The starting design was an 86-residue minibinder of three helices that lay against an EthD domain-containing protein from Actinomycetes, mainly through its second helix. The structures and binding outcomes described here were all computed, not measured.

Target sequence: MFLSAYHFDGDPTTLVPAYDRMQEGFPPDMFDLHACVVTGSGITVYDGCPSRADFERFAVSPEFRSGVAAAGLPQPRIQPLGEVHYAVAGKTVLR

Starting binder sequence: NEEDIDANSPGGKKTAAKVMKILKKVRRLLLKNYGKIKGAGLVKMMIFSYFILSVALERRIRLKKTLREAKKLLKRVEEAVEEANQ

Co-folded model of the target and the binder:
């Protein structure tokens, strides 16, 4: 599993409710490793793909970048992190 | 850009409703078919695009562009679902 971070700069009062609606629209078992972190400047979404190649195909997607522009947001900083060696959470959904 | 519509106009409200309808269909198709769609990267792109277009709809500042992108996303999802069911 290859983990990456997507750093969205923007008003959390807009970003968090929209993220919540997206997350509530999809069951948690559609995600592998996934977390949304509220930051001082927006949100950071951590997401795992089965492989680095799966991440790279998404990261170059013009469709996603065009959607960000439609939202009036700066393009997220996309940070590859690496292969997940070990991860644990005591519950299925954290808040 | 300069061709976008005033969200508070009747046309803007109609455009927003159309975007919402398309995004609902995208969600339904993904929920029904995500386990069958080939390529985890493609599925991630579709989910994240759904998320960002939902933000775009909530902000309502580029509704015509948002509609265009929502239509593209729906087409991509429909194509992936059709391929997955062959």
């Amino acid at each position: 599993m290859f983990l990456s971070a997507y750093h969205f700069d923007g008003d959390p009062t807009t970003l968090v409710p929209a993220y919540d609606r997206m997350q509530e629209g999809f069951p948690p078992d559609m995600f592998d490793l996934h977390a949304c972190v509220v930051t001082g400047s927006g949100i950071t979404v951590y997401d795992g793909c089965p492989s680095r190649a799966d991440f790279e195909r998404f990261a170059v997607s013009p469709e996603f970048r065009s959607g960000v522009a439609a939202a009036g947001l700066p393009q997220p900083r996309i940070q590859p992190l690496g292969e997940v060696h070990y991860a644990v959470a005591g519950k299925t959904v954290l808040r | 850009n300069e061709e976008d519509i005033d969200a508070n106009s009747p046309g803007g409200k109609k455009t927003a409703a159309k975007v919402m309808k398309i995004l609902k269909k995208v969600r339904r198709l993904l929920l029904k078919n995500y386990g069958k769609i080939k390529g985890a990267g493609l599925v991630k792109m579709m989910i994240f695009s759904y998320f960002i277009l939902s933000v775009a709809l909530e902000r309502r500042i580029r509704l015509k562009k948002t509609l265009r992108e929502a239509k593209k996303l729906l087409k991509r999802v429909e194509e992936a679902v059709e391929e997955a069911n062959q």

Along that helix, binder F48, F51 and I52 met a largely hydrophobic target surface that included M22, F58 and F64, while binder K44 formed a salt bridge with target D47. The first helix covered the target's stretch from G25 to M30, and the third paired binder R76 with target E63.

Round 1 combined the binder replacements F51Q and A56L. In the second helix, F51 had touched target F8, A18, Y19 and M22, and A56 had touched target A70 and A71. The variant was predicted to bind worse and was dropped. It could not be placed reliably on the target; losing an aromatic ring or crowding the alanine site may have been responsible.

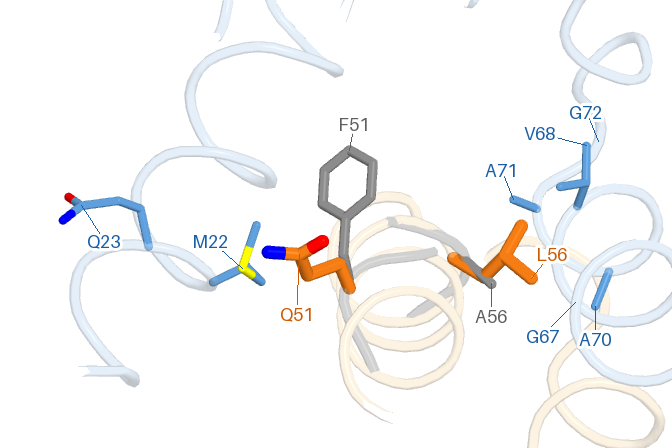
F51Q and A56L laid onto the earlier pose near target M22, A70 and A71, with old side chains gray, new ones orange and target residues blue. Here and below, any dashes link polar atoms that lie close in one sampled model; only those that persist from model to model count as bonds in the text.

Round 2 made G35K and G41A. G35, in the first helix, had no stable contact, while G41, in the second, grazed target D54 and F58. The pair was predicted to bind far better and was kept. The pose shifted, and A41 settled against target D54, R57 and F58, while K35 found no steady partner. The added methyl group may have filled a gap and steadied the helix, although neither replacement was tested alone.

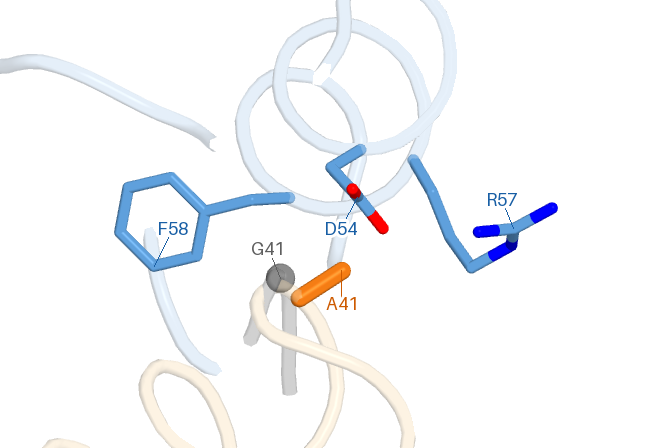
G41A with target D54, R57 and F58.

Round 3 tried V81I at a third-helix position with no lasting target contact. Predicted binding was about the same, and valine stayed. Isoleucine also remained out of contact, which probably explained the indifference.

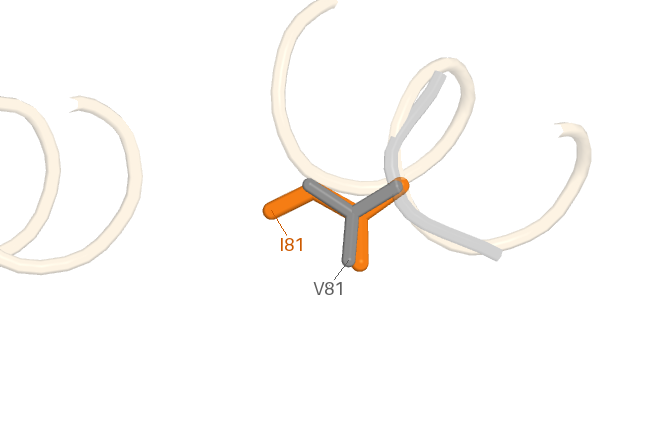
V81I, with no target residue close enough to draw.

Round 4 introduced G39D and I47F. The loop residue G39 had no steady partner, and I47, in the second helix, rested on target F26 and M30. The variant was superior by the score and became the best design so far. D39 formed a salt bridge with target R57, despite lying near the like charge of target D54, and F47 reached target P27 as well as F26 and M30. The charge pair, the broader ring or both may have contributed.

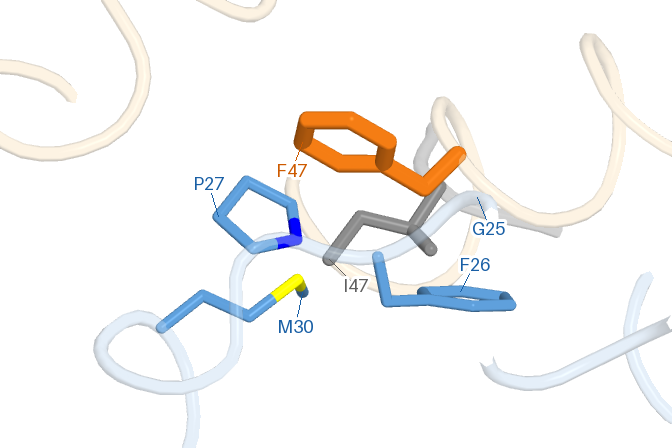
I47F with target F26, P27 and M30.

Round 5 paired Y34N with M45L. Y34, in the first helix, had covered target P27, D29 and M30 and hydrogen-bonded to D29; M45 had lain against target S61 and E63. The pair was expected to hurt greatly and was discarded. N34 only brushed the target loop, and L45 touched target F58 instead of the former partners. Lost coverage of the loop was a plausible cause, though not separable from the change at 45.

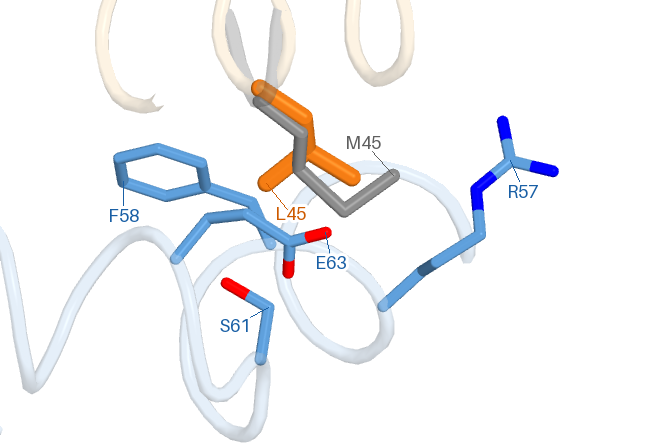
M45L with target F58, S61 and E63.

In round 6, Y34E replaced the same loop-covering tyrosine, and D39A replaced the partner of target R57. This variant was predicted to bind far worse and was set aside. Neither new residue held a contact, and a salt bridge that binder K35 had by then formed with target D29 disappeared. Glutamate may have been repelled by D29, while alanine could not pair with arginine.

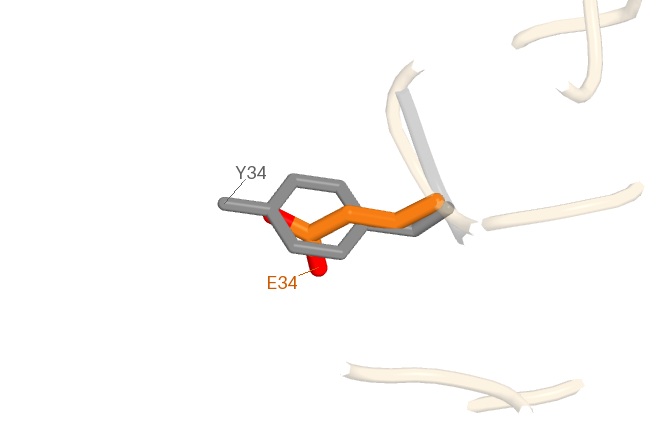
Y34E, with the old binder laid onto the new pose and no target residue close enough to draw.

Round 7 tested A41K and F48L. A41 had adjoined target D54 and R57, and F48 had sat among target M22, F26, F58, E63, F64 and G67. The result was far inferior by the score and was not retained. K41 paired with target D54 but approached the positive R57, whose bridge to binder D39 was lost. L48 kept its neighbors except G67. Disturbed charge pairing and poorer filling of an aromatic pocket were both possible causes.

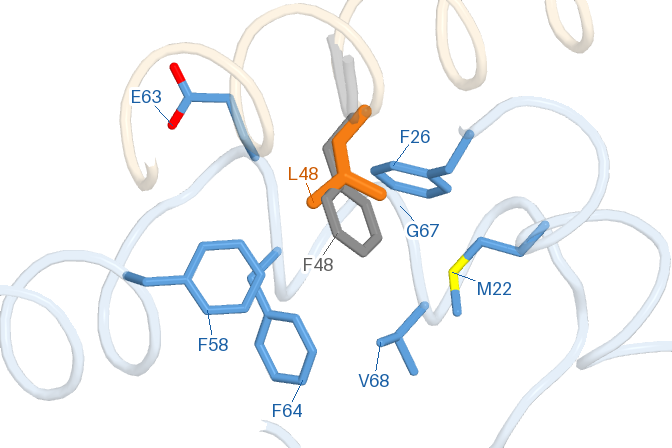
F48L with target M22, F26, F58 and F64.

Round 8 changed only the tyrosine lying over target P27, D29 and M30, through Y34R. It was predicted to bind worse, so tyrosine stayed. Arginine kept the P27 contact and formed a salt bridge with D29, but left M30. The charge pair apparently did not compensate for reduced nonpolar contact.

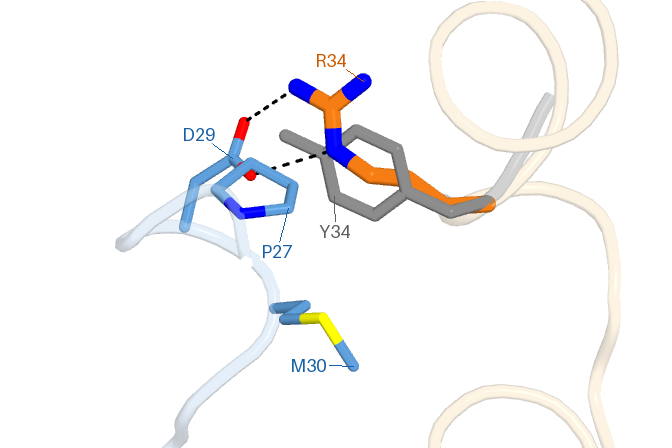
Y34R with target P27, D29 and M30.

Round 9 applied L31V to a first-helix leucine that leaned on target P27. The score was essentially unchanged, and the replacement was not adopted. Valine no longer reached P27, while binder R27 and V43 gained contacts with target G25 and M30, respectively. The leucine's contribution therefore seemed modest or easily offset.

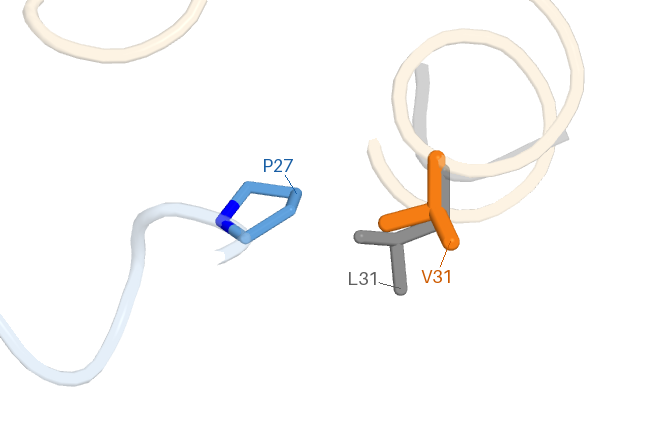
L31V with target P27.

Round 10 combined Y50L and E69K. These residues had touched the target at the start, but neither did so steadily in the best design so far. The pair was expected to make little difference and was left out. Neither new side chain engaged the target, consistent with both sites now lying outside the interface.

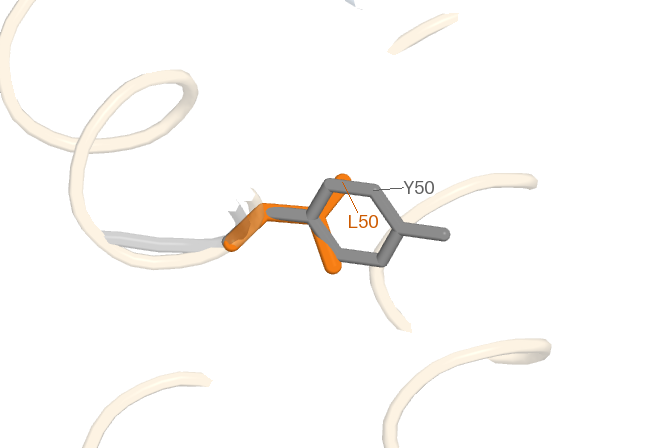
Y50L, with no target residue near enough to show.

Round 11 made F47Y and F51I. F47 had contacted target F26, P27 and M30, and F51 had contacted target M22, A70 and A71. The variant was predicted to bind far worse and was dropped. Y47 retained only F26, and I51 merely skimmed target M22 and G67. A hydroxyl may have suited the nonpolar patch poorly, and isoleucine probably lacked the ring's reach.

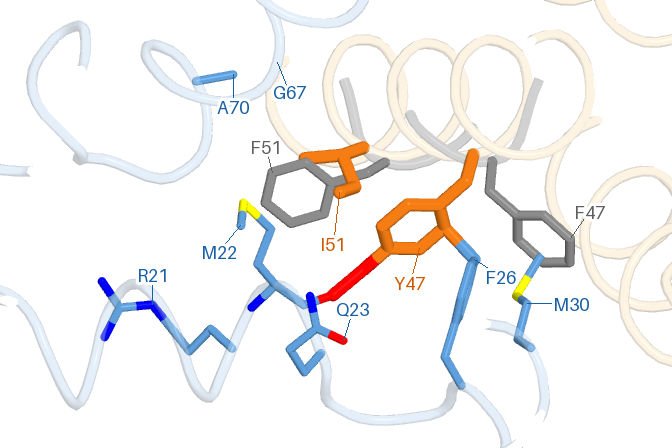
F47Y and F51I with target M22, F26, M30 and A70.

Round 12 brought together V43Y, at a valine that grazed target M30, and F48I, in the pocket lined by target M22, F26, F58 and F64. The combination was inferior by the score and was not kept. Y43 rested on M30, but binder F47 lost that contact, I48 lost target G67, and binder K44 lost its hydrogen bond to the target G48 backbone. The tyrosine may have displaced its neighbors, or isoleucine may have fitted the pocket less well.

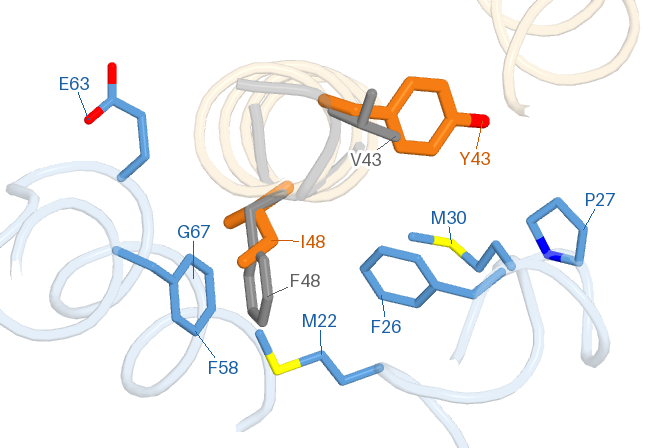
F48I and V43Y with target M22, F26, M30 and F58.

Round 13 examined F51V alone, replacing the ring that met target M22, A70 and A71. It was expected to hurt, and phenylalanine remained. Valine made only glancing contact with target M22, G25 and F26, suggesting that a long hydrophobic side chain was needed to span the two target helices.

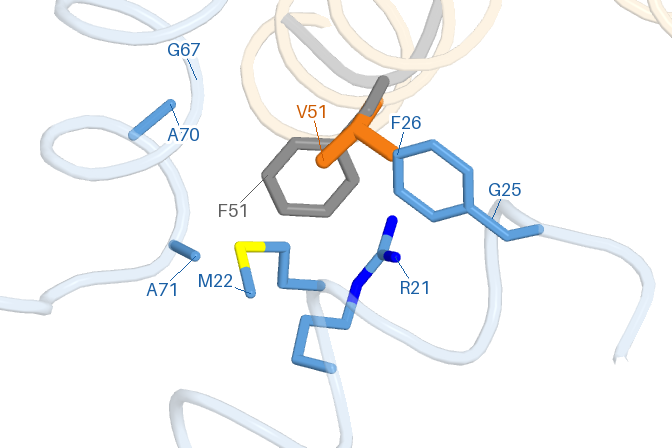
F51V with target M22, F26, A70 and A71.

Round 14 placed M20K in the first helix, where methionine had no stable target partner. The variant was about level by the score and was not carried forward. Lysine found no partner either, so the added charge probably mattered little to the interface.

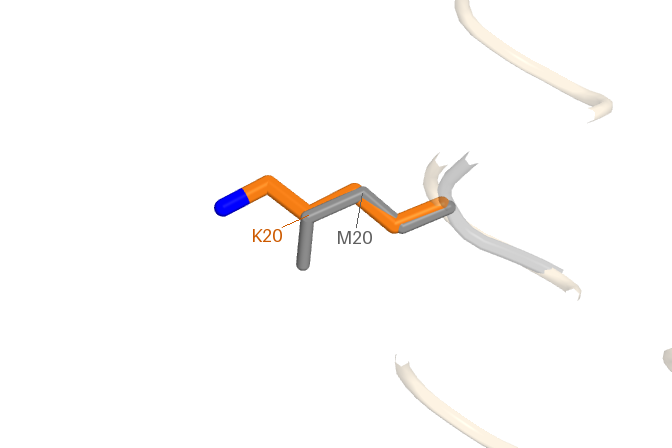
M20K, with no target residue within drawing distance.

Round 15 tried I52A at a second-helix residue touching target E63, S66 and G67. It was predicted to bind better and became the best design so far. Alanine touched only S66, but binder M45, S49 and F51 gained contacts with target F58, E63 and F26, respectively. Removing bulk probably let the surrounding helix settle more favorably.

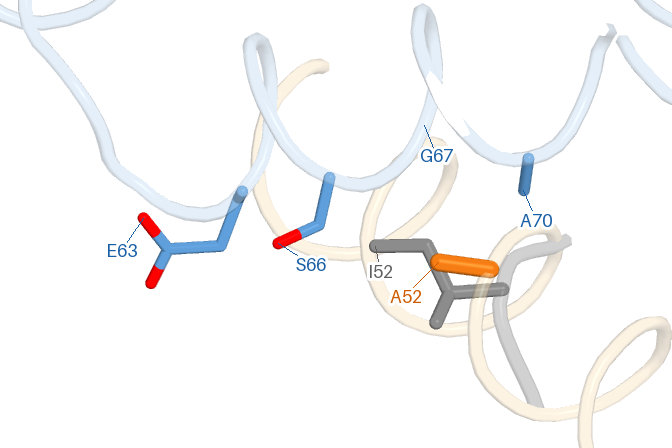
I52A with target E63, S66 and G67.

Round 16 joined A52P, at the alanine beside target S66, with R59N, at an arginine that brushed target A70. The pair was inferior by the score and was discarded. P52 touched target S66, G67 and A70, N59 had no steady contact, and the neighboring contacts gained in round 15 vanished. Proline may have restored unwanted bulk or distorted the helix, although an effect of R59N could not be excluded.

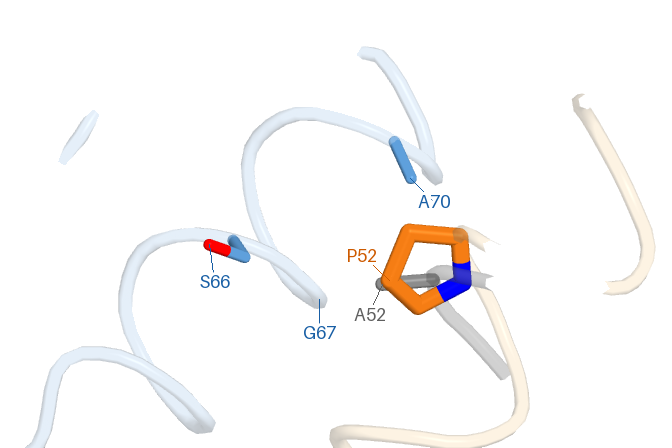
A52P with target S66, G67 and A70.

Round 17 tested K44H and F47G. K44 had run along target M30, F31 and F58, bonding with D47 and the G48 backbone, while F47 had covered target F26, P27 and M30. The replacements were expected to hurt and were not kept. H44 retained the nonpolar contacts but traded both polar links for a hydrogen bond to the M30 backbone, and G47 scarcely reached F26. Losing the charge pair, the ring or both probably accounted for the result.

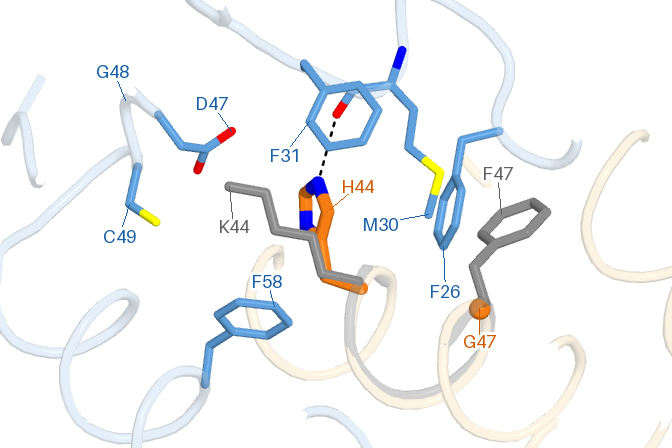
K44H and F47G with target F26, M30, F31, D47 and G48.

Round 18 made Y34M at the tyrosine that covered target P27, D29 and M30 and hydrogen-bonded to D29. Predicted binding was about equal, and tyrosine was retained. Methionine covered the same residues without the hydrogen bond, suggesting that coverage mattered more than that bond.

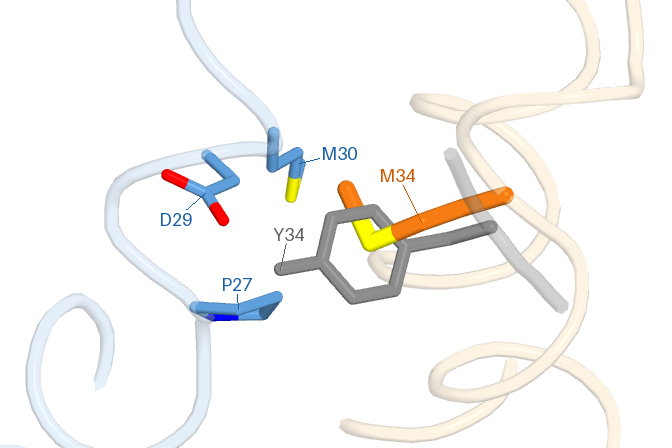
Y34M with target P27, D29 and M30.

The best design overall came from round 15 and carried G35K, G39D, G41A, I47F and I52A. It was predicted to bind far better than the start, with a confidently modelled interface.

Final binder sequence: NEEDIDANSPGGKKTAAKVMKILKKVRRLLLKNYKKIKDAALVKMMFFSYFALSVALERRIRLKKTLREAKKLLKRVEEAVEEANQ

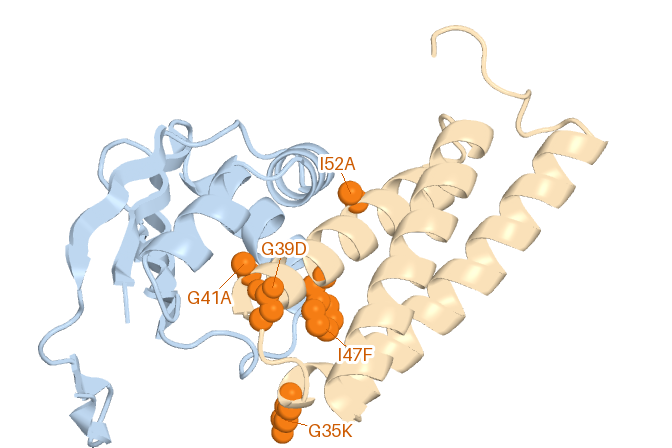
The final complex, with the target pale blue, the binder pale orange and side chains differing from the start as orange spheres.

Taken together, the predictions favored a binder helix presenting phenylalanines at 47, 48 and 51 to the hydrophobic surface around target M22, F26, M30, F58 and F64, though only 51 was tested alone. They favored alanine at binder 52 and, less certainly, 41, and tyrosine or methionine at 34 to cover the target loop. The preferred design also paired binder K44, D39, K35 and R76 with target D47, R57, D29 and E63, respectively, although no pair's contribution was isolated. The predictions argued against shrinking the aromatic residues, placing charged or short polar side chains at 34, or adding bulk at 52, and gave little reason to alter binder positions 20, 50, 69 and 81.